# Nanobody design against a Chloroflexota antibiotic biosynthesis monooxygenase

The target is an antibiotic biosynthesis monooxygenase from Chloroflexota, or possibly one domain of it. The binder is a nanobody (VHH) of 121 residues, numbered sequentially along its chain.

Target sequence: MAVKVIMERTVSSDNQGELAELLKELRARAIRQPGYVSGETLFSVDRPGAHLVISTWESLRDWKNWEKSPERTELVGKVEALLSEPSKVTVFATTPRAIAEGV

Starting nanobody: EVQLVESGGGLVQPGGSLRLSCAASGSISNVFIMAWYRQAPGKGRELVAGITGSGLTLYADSVKGRFTISRDNAKNTLYLQMNSLRPEDTAVYYCAFIKYRPYSSTSERYWGQGTLVTVSS

A model of the two together, with the target as the first chain:
């Protein structure tokens, strides 16, 4: 049961280059994970430094396994330190059954 | 809940050194990065240095080679060694802990009250 993970981030102007490199590495590692389906990065036209990452995973468990992995948490720690405000992460299921079953 | 208390700030001459400390208490499990930020008058708060749970470090370009972040896990204390200080390093320095819960979709930031560093002759 697939899920979509929506990540909203806002980077300060001074950190955009360094953040871009970290996000590139995060994406490169995410696409190799069990259950990764697809990803898309969108940039705000109105708010400088704001962007949205939408990723699709085969299951909530696959997302949670990646989310908790040491590989991800080390890179995300660095990303979070460069943001002007904390990331907002929201997970949506594609069916109500996926929600009821949880992880 | 994490409580952070910074110390070690003060007045120092250009070229001098200071060591900042940040004592952490409370629930410190699941901290995935600890960092120092600074805020000069009239400016935004900026990252100075960070250190991850595994010990990987991150430095602002303006402080590379002069500042060293470290931690003492036994004392739950974060340090910033500041060498070759310059007048532009004058700011209030804040300790921050960013907790990440691998089983949750949230992160939380905890801040100390700040410690003033003044670099002037």
């Amino acid at each position: 049961m697939a899920v979509k993970v929506i990540m909203e981030r806002t980077v300060s102007s001074d950190n955009q280059g360094e953040l871009a490199e970290l996000l590139k590495e995060l994406r490169a590692r995410a696409i190799r994970q069990p259950g990764y389906v697809s990803g898309e990065t969108l940039f705000s036209v109105d708010r400088p430094g704001a962007h949205l990452v939408i990723s699709t995973w085969e299951s909530l468990r696959d997302w949670k396994n990646w989310e908790k992995s040491p590989e991800r948490t080390e890179l995300v720690g660095k990303v979070e330190a460069l943001l002007s405000e904390p990331s907002k992460v929201t997970v949506f299921a594609t069916t109500p059954r996926a929600i009821a079953e949880g992880v | 809940e994490v409580q952070l208390v910074e110390s070690g700030g003060g007045l120092v001459q250009p070229g001098g050194s200071l060591r900042l400390s940040c004592a952490a208490s409370g629930s410190i499990s699941n901290v995935f990065i600890m960092a120092w930020y600074r805020q000069a008058p009239g400016k935004g708060r900026e990252l100075v240095a960070g250190i991850t749970g595994s010990g990987l470090t991150l430095y602002a370009d303006s402080v590379k080679g002069r500042f060293t972040i470290s931690r003492d896990n036994a004392k739950n204390t974060l340090y910033l060694q500041m060498n070759s200080l310059r007048p532009e390093d004058t700011a209030v320095y804040y300790c921050a802990f960013i907790k990440y819960r691998p089983y949750s979709s949230t992160s939380e930031r905890y801040w100390g009250q700040g410690t003033l560093v003044t670099v002037s002759s």

The site centers on a helical stretch of the target carrying E74, V76, G77, K78, E80, A81 and L82. It continues through a loop, L83 to S87, into a strand at K88 and V89. In the starting design, CDR1, CDR2 and two framework residues lie along the helix, while CDR3 reaches target E80, E67, the loop and the strand.

All structures and binding effects here are computed, not measured, and may be mistaken. Each step changes the nanobody and is compared with the incumbent, the best design so far.

## Step 1: L58A

With L58A, predicted affinity decreases. In the incumbent, CDR2 residue L58 rests against target K78 and L82, whereas the variant cannot be placed reliably. Alanine is probably too short to cover the leucine and the aliphatic stem of the lysine. L58 stays.

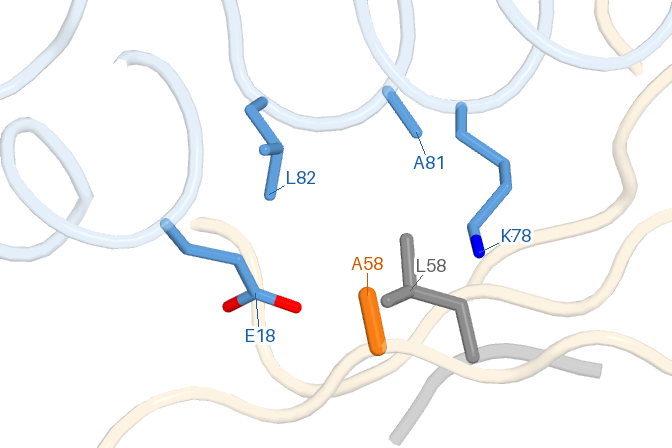
L58A near target E18, K78, A81 and L82, with the old side chain gray, the new one orange and target residues blue. These views use one predicted model apiece and draw its polar contacts as dashes; some don't hold up in repeat predictions, and the text doesn't count them.

## Step 2: I98L

I98L is predicted to weaken binding. CDR3 residue I98 lies against target E80, and leucine yields no dependable model of the complex. The two side chains are isomers, which suggests that shape matters here beyond hydrophobicity. The change is dropped.

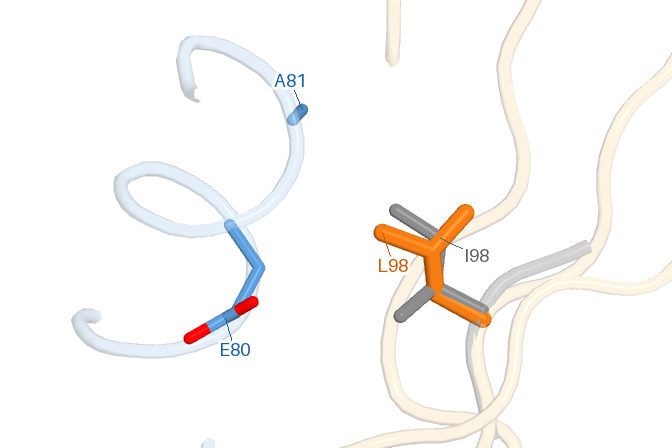
I98L beside target E80 and A81.

## Step 3: G53V

Computed binding goes up with G53V, which becomes the incumbent. Both residues only graze target E74. Elsewhere, binder S54 loses its backbone hydrogen bond to E74 and binder R109 loses contact with target P86, so the contacts do not explain the gain. Valine may restrict the flexibility of CDR2.

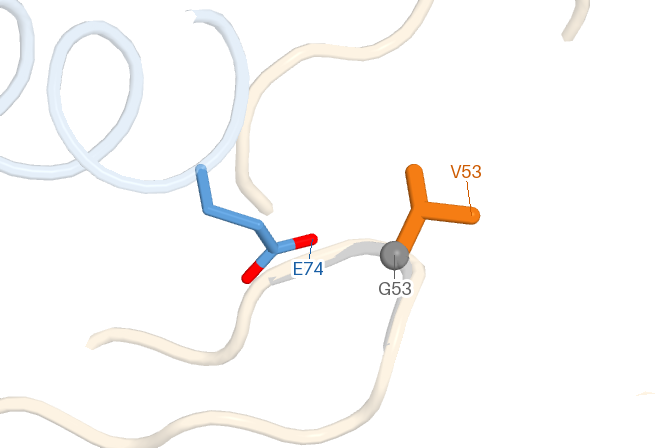
G53V beside target E74.

## Step 4: T57E

T57E is strongly disfavored by the calculation and is discarded. CDR2 residue T57 has only marginal contact with target K78, yet the glutamate variant has no reliable binding mode. The contacts offer no clear cause, though added negative charge may suit this acidic helix poorly.

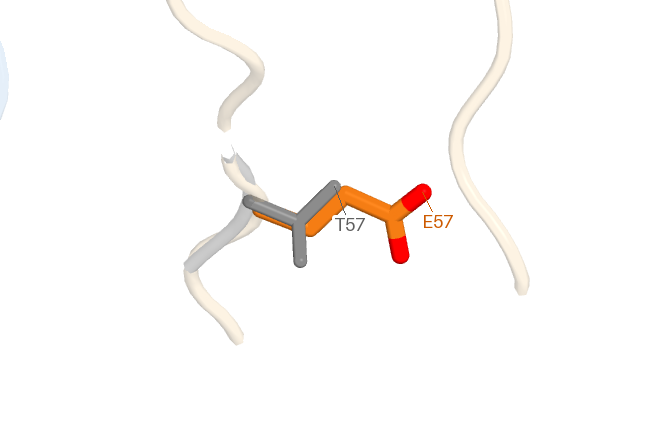
T57E, with no target residue close enough to be drawn.

## Step 5: T52I+S54F+L58S+T106D

Predicted affinity decreases sharply with T52I+S54F+L58S+T106D. In the incumbent, T52 and S54 hydrogen-bond to target E74, L58 covers target E18, K78 and L82, and T106 brushes target S87. The variant cannot be positioned with confidence. Removing two hydroxyls from a carboxylate and shortening L58 could both be costly, but their shares cannot be separated. The incumbent stands.

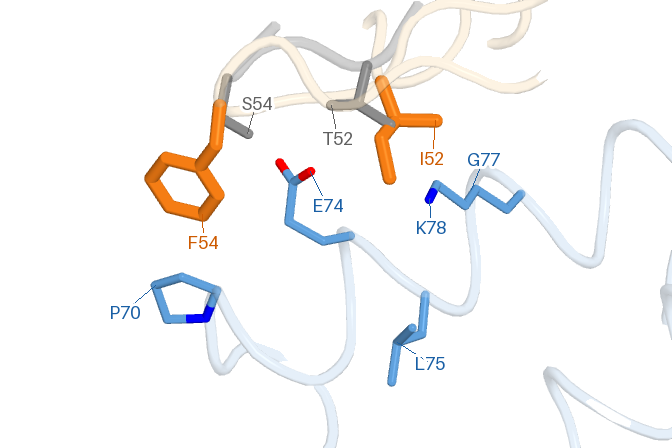
T52I and S54F, laid onto the earlier design's pose, near target E74, G77 and K78.

## Step 6: S54G

S54G is predicted to be beneficial and is carried forward. The hydrogen bond from S54 to target E74 gives way to one from the G54 backbone. Glycine probably lets the turn adopt a shape that presents its amide to the carboxylate, making the hydroxyl unnecessary.

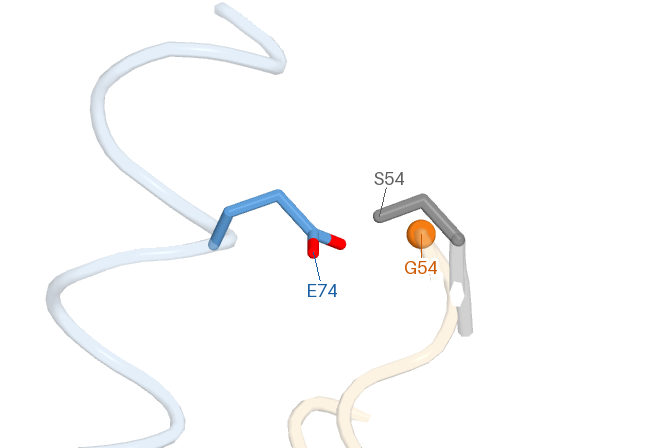
S54G beside target E74.

## Step 7: G54R+L56Y+T57D

Computed binding goes down steeply with G54R+L56Y+T57D, so the incumbent remains. Beforehand, G54 bonds to target E74 through its backbone, L56 leans on target K78 and T57 skims it. Afterwards, no trustworthy arrangement emerges. Arginine might seem a natural partner for E74, but two larger side chains and another acid at 57 may together distort or crowd CDR2.

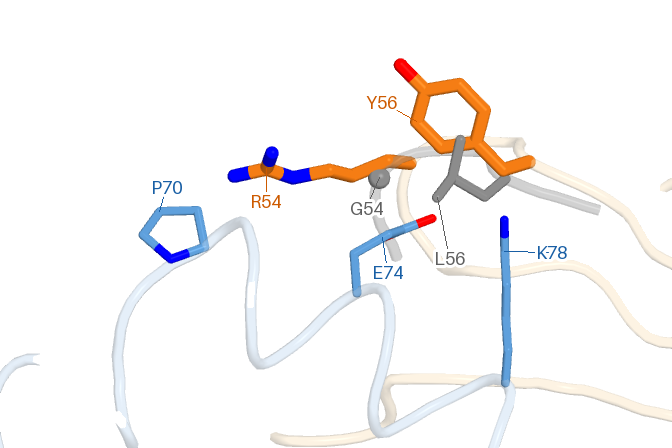
G54R and L56Y near target P70, E74 and K78.

## Step 8: V53Y

V53Y is predicted to be neutral. Like valine, tyrosine makes only glancing contact with target E74, suggesting that the extra bulk lies outside the interface. V53 is retained.

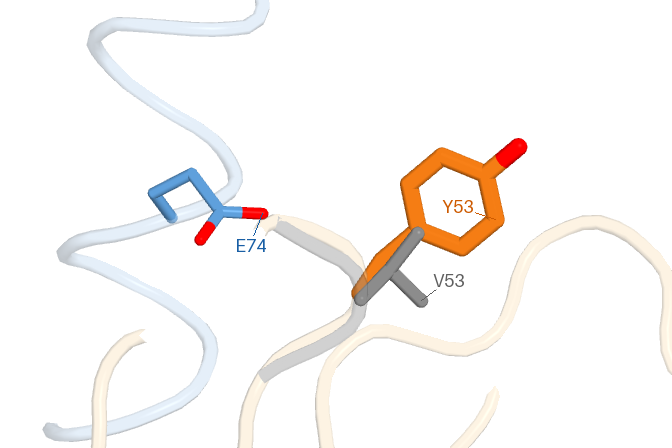
V53Y beside target E74.

## Step 9: L56S+Y100R+S105G

L56S+Y100R+S105G is predicted to strengthen binding and gives a new incumbent. In CDR2, S56 hydrogen-bonds to target K78, replacing the nonpolar contact of L56. In CDR3, Y100 by now has no consistent partner, and R100 lightly touches target E67, K68 and T73. G105 gives up the serine's hydrogen bond to target E67 and most of its contact with V89.

Elsewhere, binder S107 gains a hydrogen bond to the backbone of target S87, while binder F32 loses contact with T73. Glycine may help CDR3 settle against the target loop, although no single change can be credited.

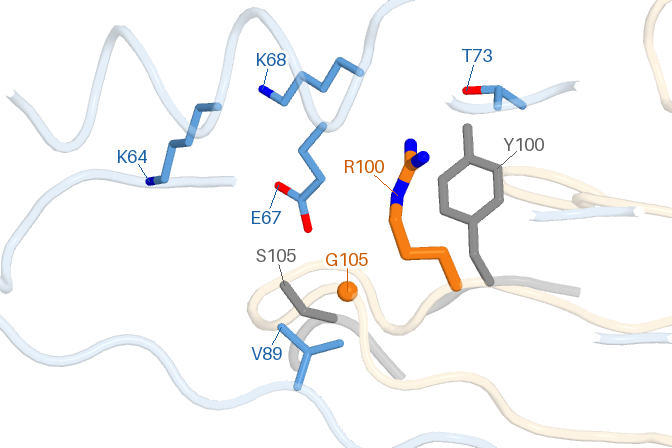
S105G and Y100R near target K64, E67, K68, T73 and V89.

## Step 10: V53L

Computed binding is essentially unchanged by V53L, and valine stays. V53 grazes target T73 and E74, and L53 grazes only E74. Since valine, tyrosine and leucine perform alike, the advantage over glycine probably comes from loop conformation more than from a specific contact.

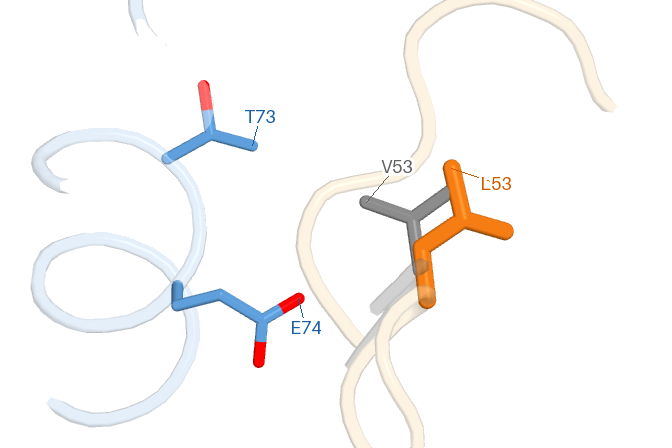
V53L beside target T73 and E74.

## Step 11: T52L

T52L is predicted to be highly deleterious and is rejected. T52 hydrogen-bonds to target E74 and fits against E74 and K78, while the leucine variant finds no convincing placement. Leucine is larger and lacks a hydroxyl, so it may both crowd the helix and deprive the carboxylate of a partner. The same hydroxyl is also missing in step 5.

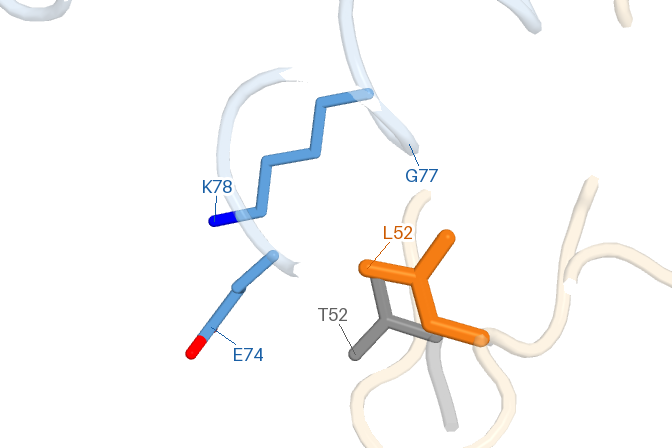
T52L near target E74, G77 and K78.

## Step 12: I98F

Predicted affinity increases with I98F, which joins the incumbent. Phenylalanine lies against target E80 as isoleucine does, and the differences appear elsewhere. Binder R100 gains a salt bridge with target E67, and binder S56 moves its hydrogen bond from K78 to E74. Contacts between binder I33 and target A81, and binder T52 and target K78, are lost. The broad ring may fill the space over E80 better and slightly reseat the nanobody.

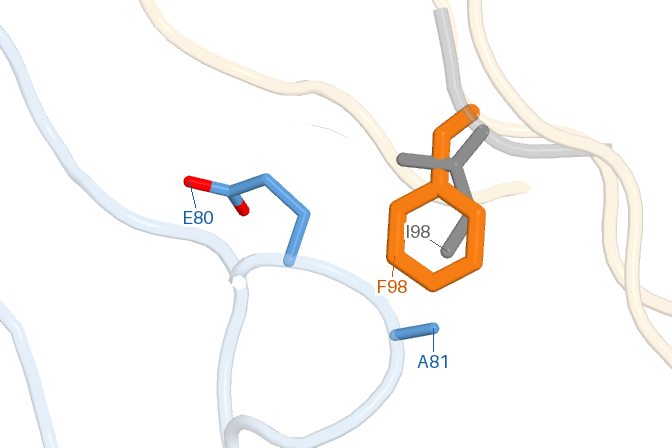
I98F beside target E80 and A81.

## Step 13: F98L

F98L is disfavored by the calculation, so F98 stays. Leucine still meets target E80. Binder R109 gains hydrogen bonds to the backbone of target E80 and L83, and binder T52 regains K78. However, binder R100 loses target E67, salt bridge included, and binder T106 loses its hydrogen bond to the V89 backbone. Together with step 2, this suggests that leucine supports CDR3 less well than either isoleucine or phenylalanine.

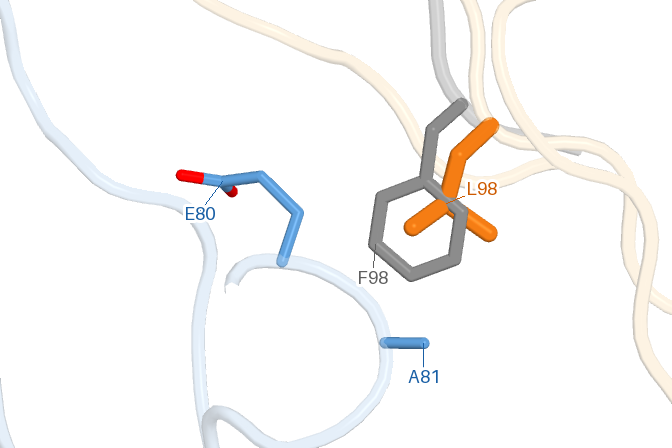
F98L beside target E80 and A81.

## Step 14: F32L+I33D+F98M+S104I

F32L+I33D+F98M+S104I is predicted to weaken binding greatly and is set aside. In the incumbent, CDR1 residue F32 covers target V76, G77 and E80, I33 sits over G77, and F98 meets E80. S104 only skirts target W63, V89 and V91. The variant's position on the target is uncertain. Target G77 has no side chain and leaves a flat patch, which plausibly suits rings and nonpolar groups far better than an aspartate, but the four changes cannot be judged individually.

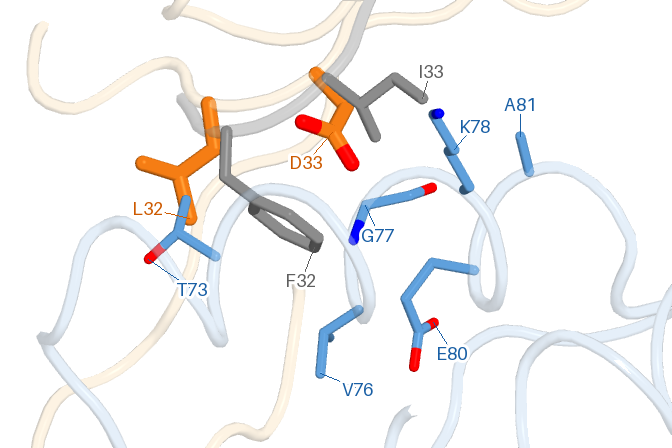
F32L and I33D, laid onto the earlier design's pose, near target V76, G77, E80 and A81.

## Step 15: S56Y+L58W+P102Q

With S56Y+L58W+P102Q, computed binding goes down by a wide margin. Y56 trades the serine's hydrogen bonds to target E74 for contact with E74 and K78 and a hydrogen bond to K78. W58 touches target G77 and K78, where leucine covers K78 and L82. Q102 brushes target K64, while proline has no regular partner.

Binder Y37, T52 and R109 gain contacts, but T52 loses its hydrogen bond to E74 and F32 leaves target V76 and G77. The two large rings probably push the nanobody out of register with the helix. The incumbent is kept.

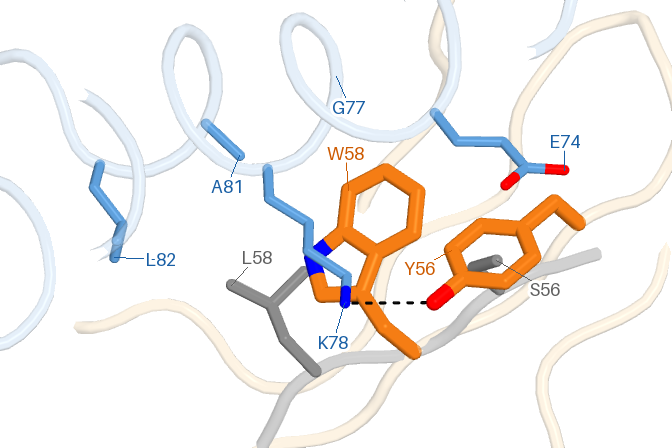
L58W and S56Y near target E74, G77, K78, A81 and L82.

## Step 16: P102E+Y103T+T106S+S107T

The calculation favors P102E+Y103T+T106S+S107T, and all four changes are adopted. E102 comes into faint contact with target K64, and T103 remains as peripheral to that lysine as Y103. S106 preserves the hydrogen bond to the backbone of target V89 and adds contact with K88. T107 keeps the hydrogen bond and contact with target E80 and the backbone pairing with S87, and also reaches P86.

CDR3 thus gains surface contact while retaining its hydrogen bonds. That may account for the gain, though the changes are only tested together.

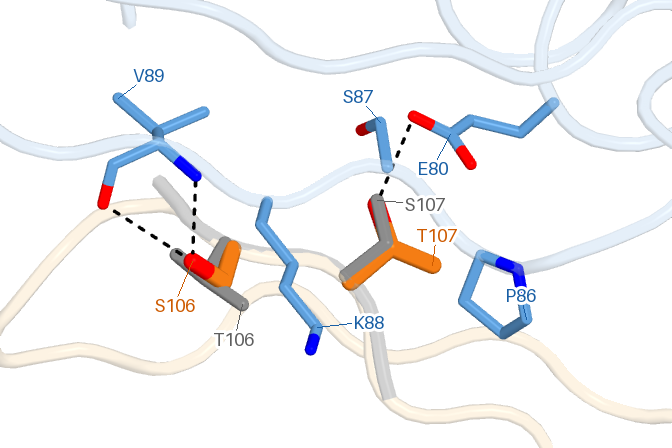
S107T and T106S along target E80, P86, S87, K88 and V89.

## Step 17: F32I+F98R+R100K+S104G

Predicted affinity decreases substantially with F32I+F98R+R100K+S104G, leaving the incumbent in place. I32 keeps target V76 and G77 but exchanges E80 for T73. R98 gives up the ring's contact with target A81, forming a salt bridge with E80 and hydrogen bonds to the E80 and L83 backbone. K100 adds a salt bridge and hydrogen bond with target E67, but approaches the like charge of target R72. G104 loses the serine's faint contact with E67 and still skims V89.

Binder T52 regains target K78, but binder L47, S56 and T107 lose their interactions with L82, E74 and P86, respectively. The new charge pairs apparently fail to repay these losses and the removal of both aromatic rings.

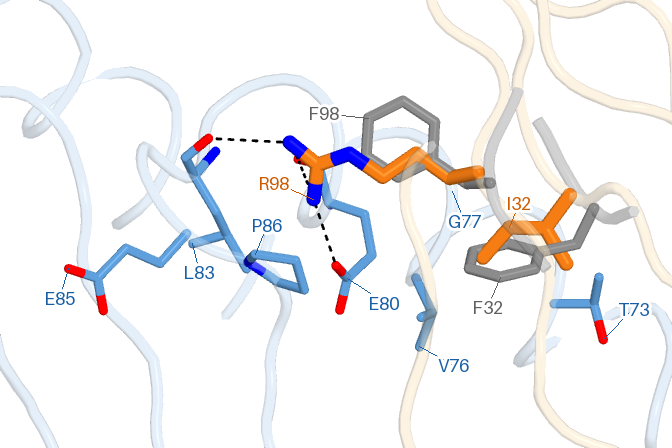
F32I and F98R near target T73, V76, G77, E80 and L83.

## Step 18: S104T

S104T leaves predicted affinity about the same. Both residues are at the fringe of the interface, in light contact with target E67 and V89, and the extra methyl finds no new partner. S104 is retained.

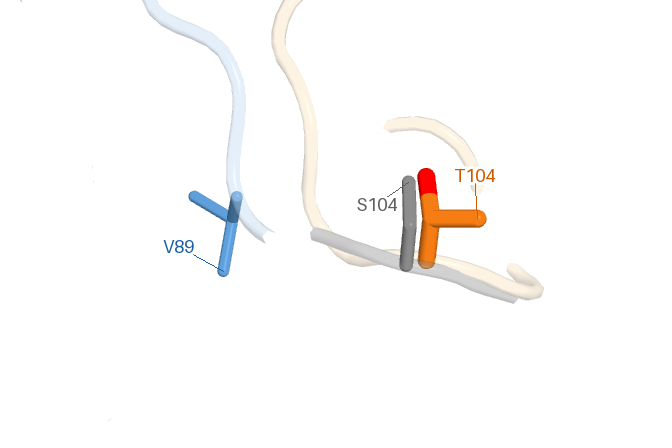
S104T beside target V89.

## The resulting design

The best design is the incumbent from step 16, carrying G53V+S54G+L56S+I98F+Y100R+P102E+Y103T+S105G+T106S+S107T. Its predicted binding is far stronger than that of the starting nanobody, and its interface is modelled with confidence.

Final nanobody: EVQLVESGGGLVQPGGSLRLSCAASGSISNVFIMAWYRQAPGKGRELVAGITVGGSTLYADSVKGRFTISRDNAKNTLYLQMNSLRPEDTAVYYCAFFKRRETSGSTERYWGQGTLVTVSS

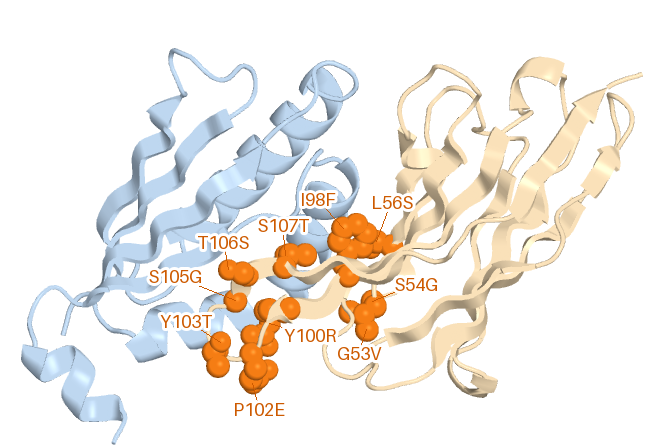
The final complex, with the target pale blue, the binder pale orange and side chains that differ from the start shown as orange spheres.

## What the target wants from a binder

The predictions favor small hydrogen-bond donors around target E74: threonine at binder position 52, the backbone of glycine at 54 and serine at 56. Position 53 does better with valine than glycine and accepts tyrosine or leucine equally well.

Along the rest of the helix, they favor well-fitted nonpolar side chains. Binder F32 and I33 cover the patch around target G77, L58 covers K78 and L82, and F98 lies over E80 and A81. Framework L47 adds contact with A81 and L82, and Y37 hydrogen-bonds to the A81 backbone. In CDR3, the favored design has small hydroxyl residues at 106 and 107, which bond to target E80 and the backbone of S87 and V89, with R100 against E67 and R109 against P86.

The single changes to avoid are leucine at 52 or 98, glutamate at 57 and alanine at 58. Bulky residues at 54, 56 and 58 and replacements of F32 also appear only in disfavored designs, though always alongside other changes. On this acidic surface, the calculations suggest that extra salt bridges do not make up for a poorer fit to the helix.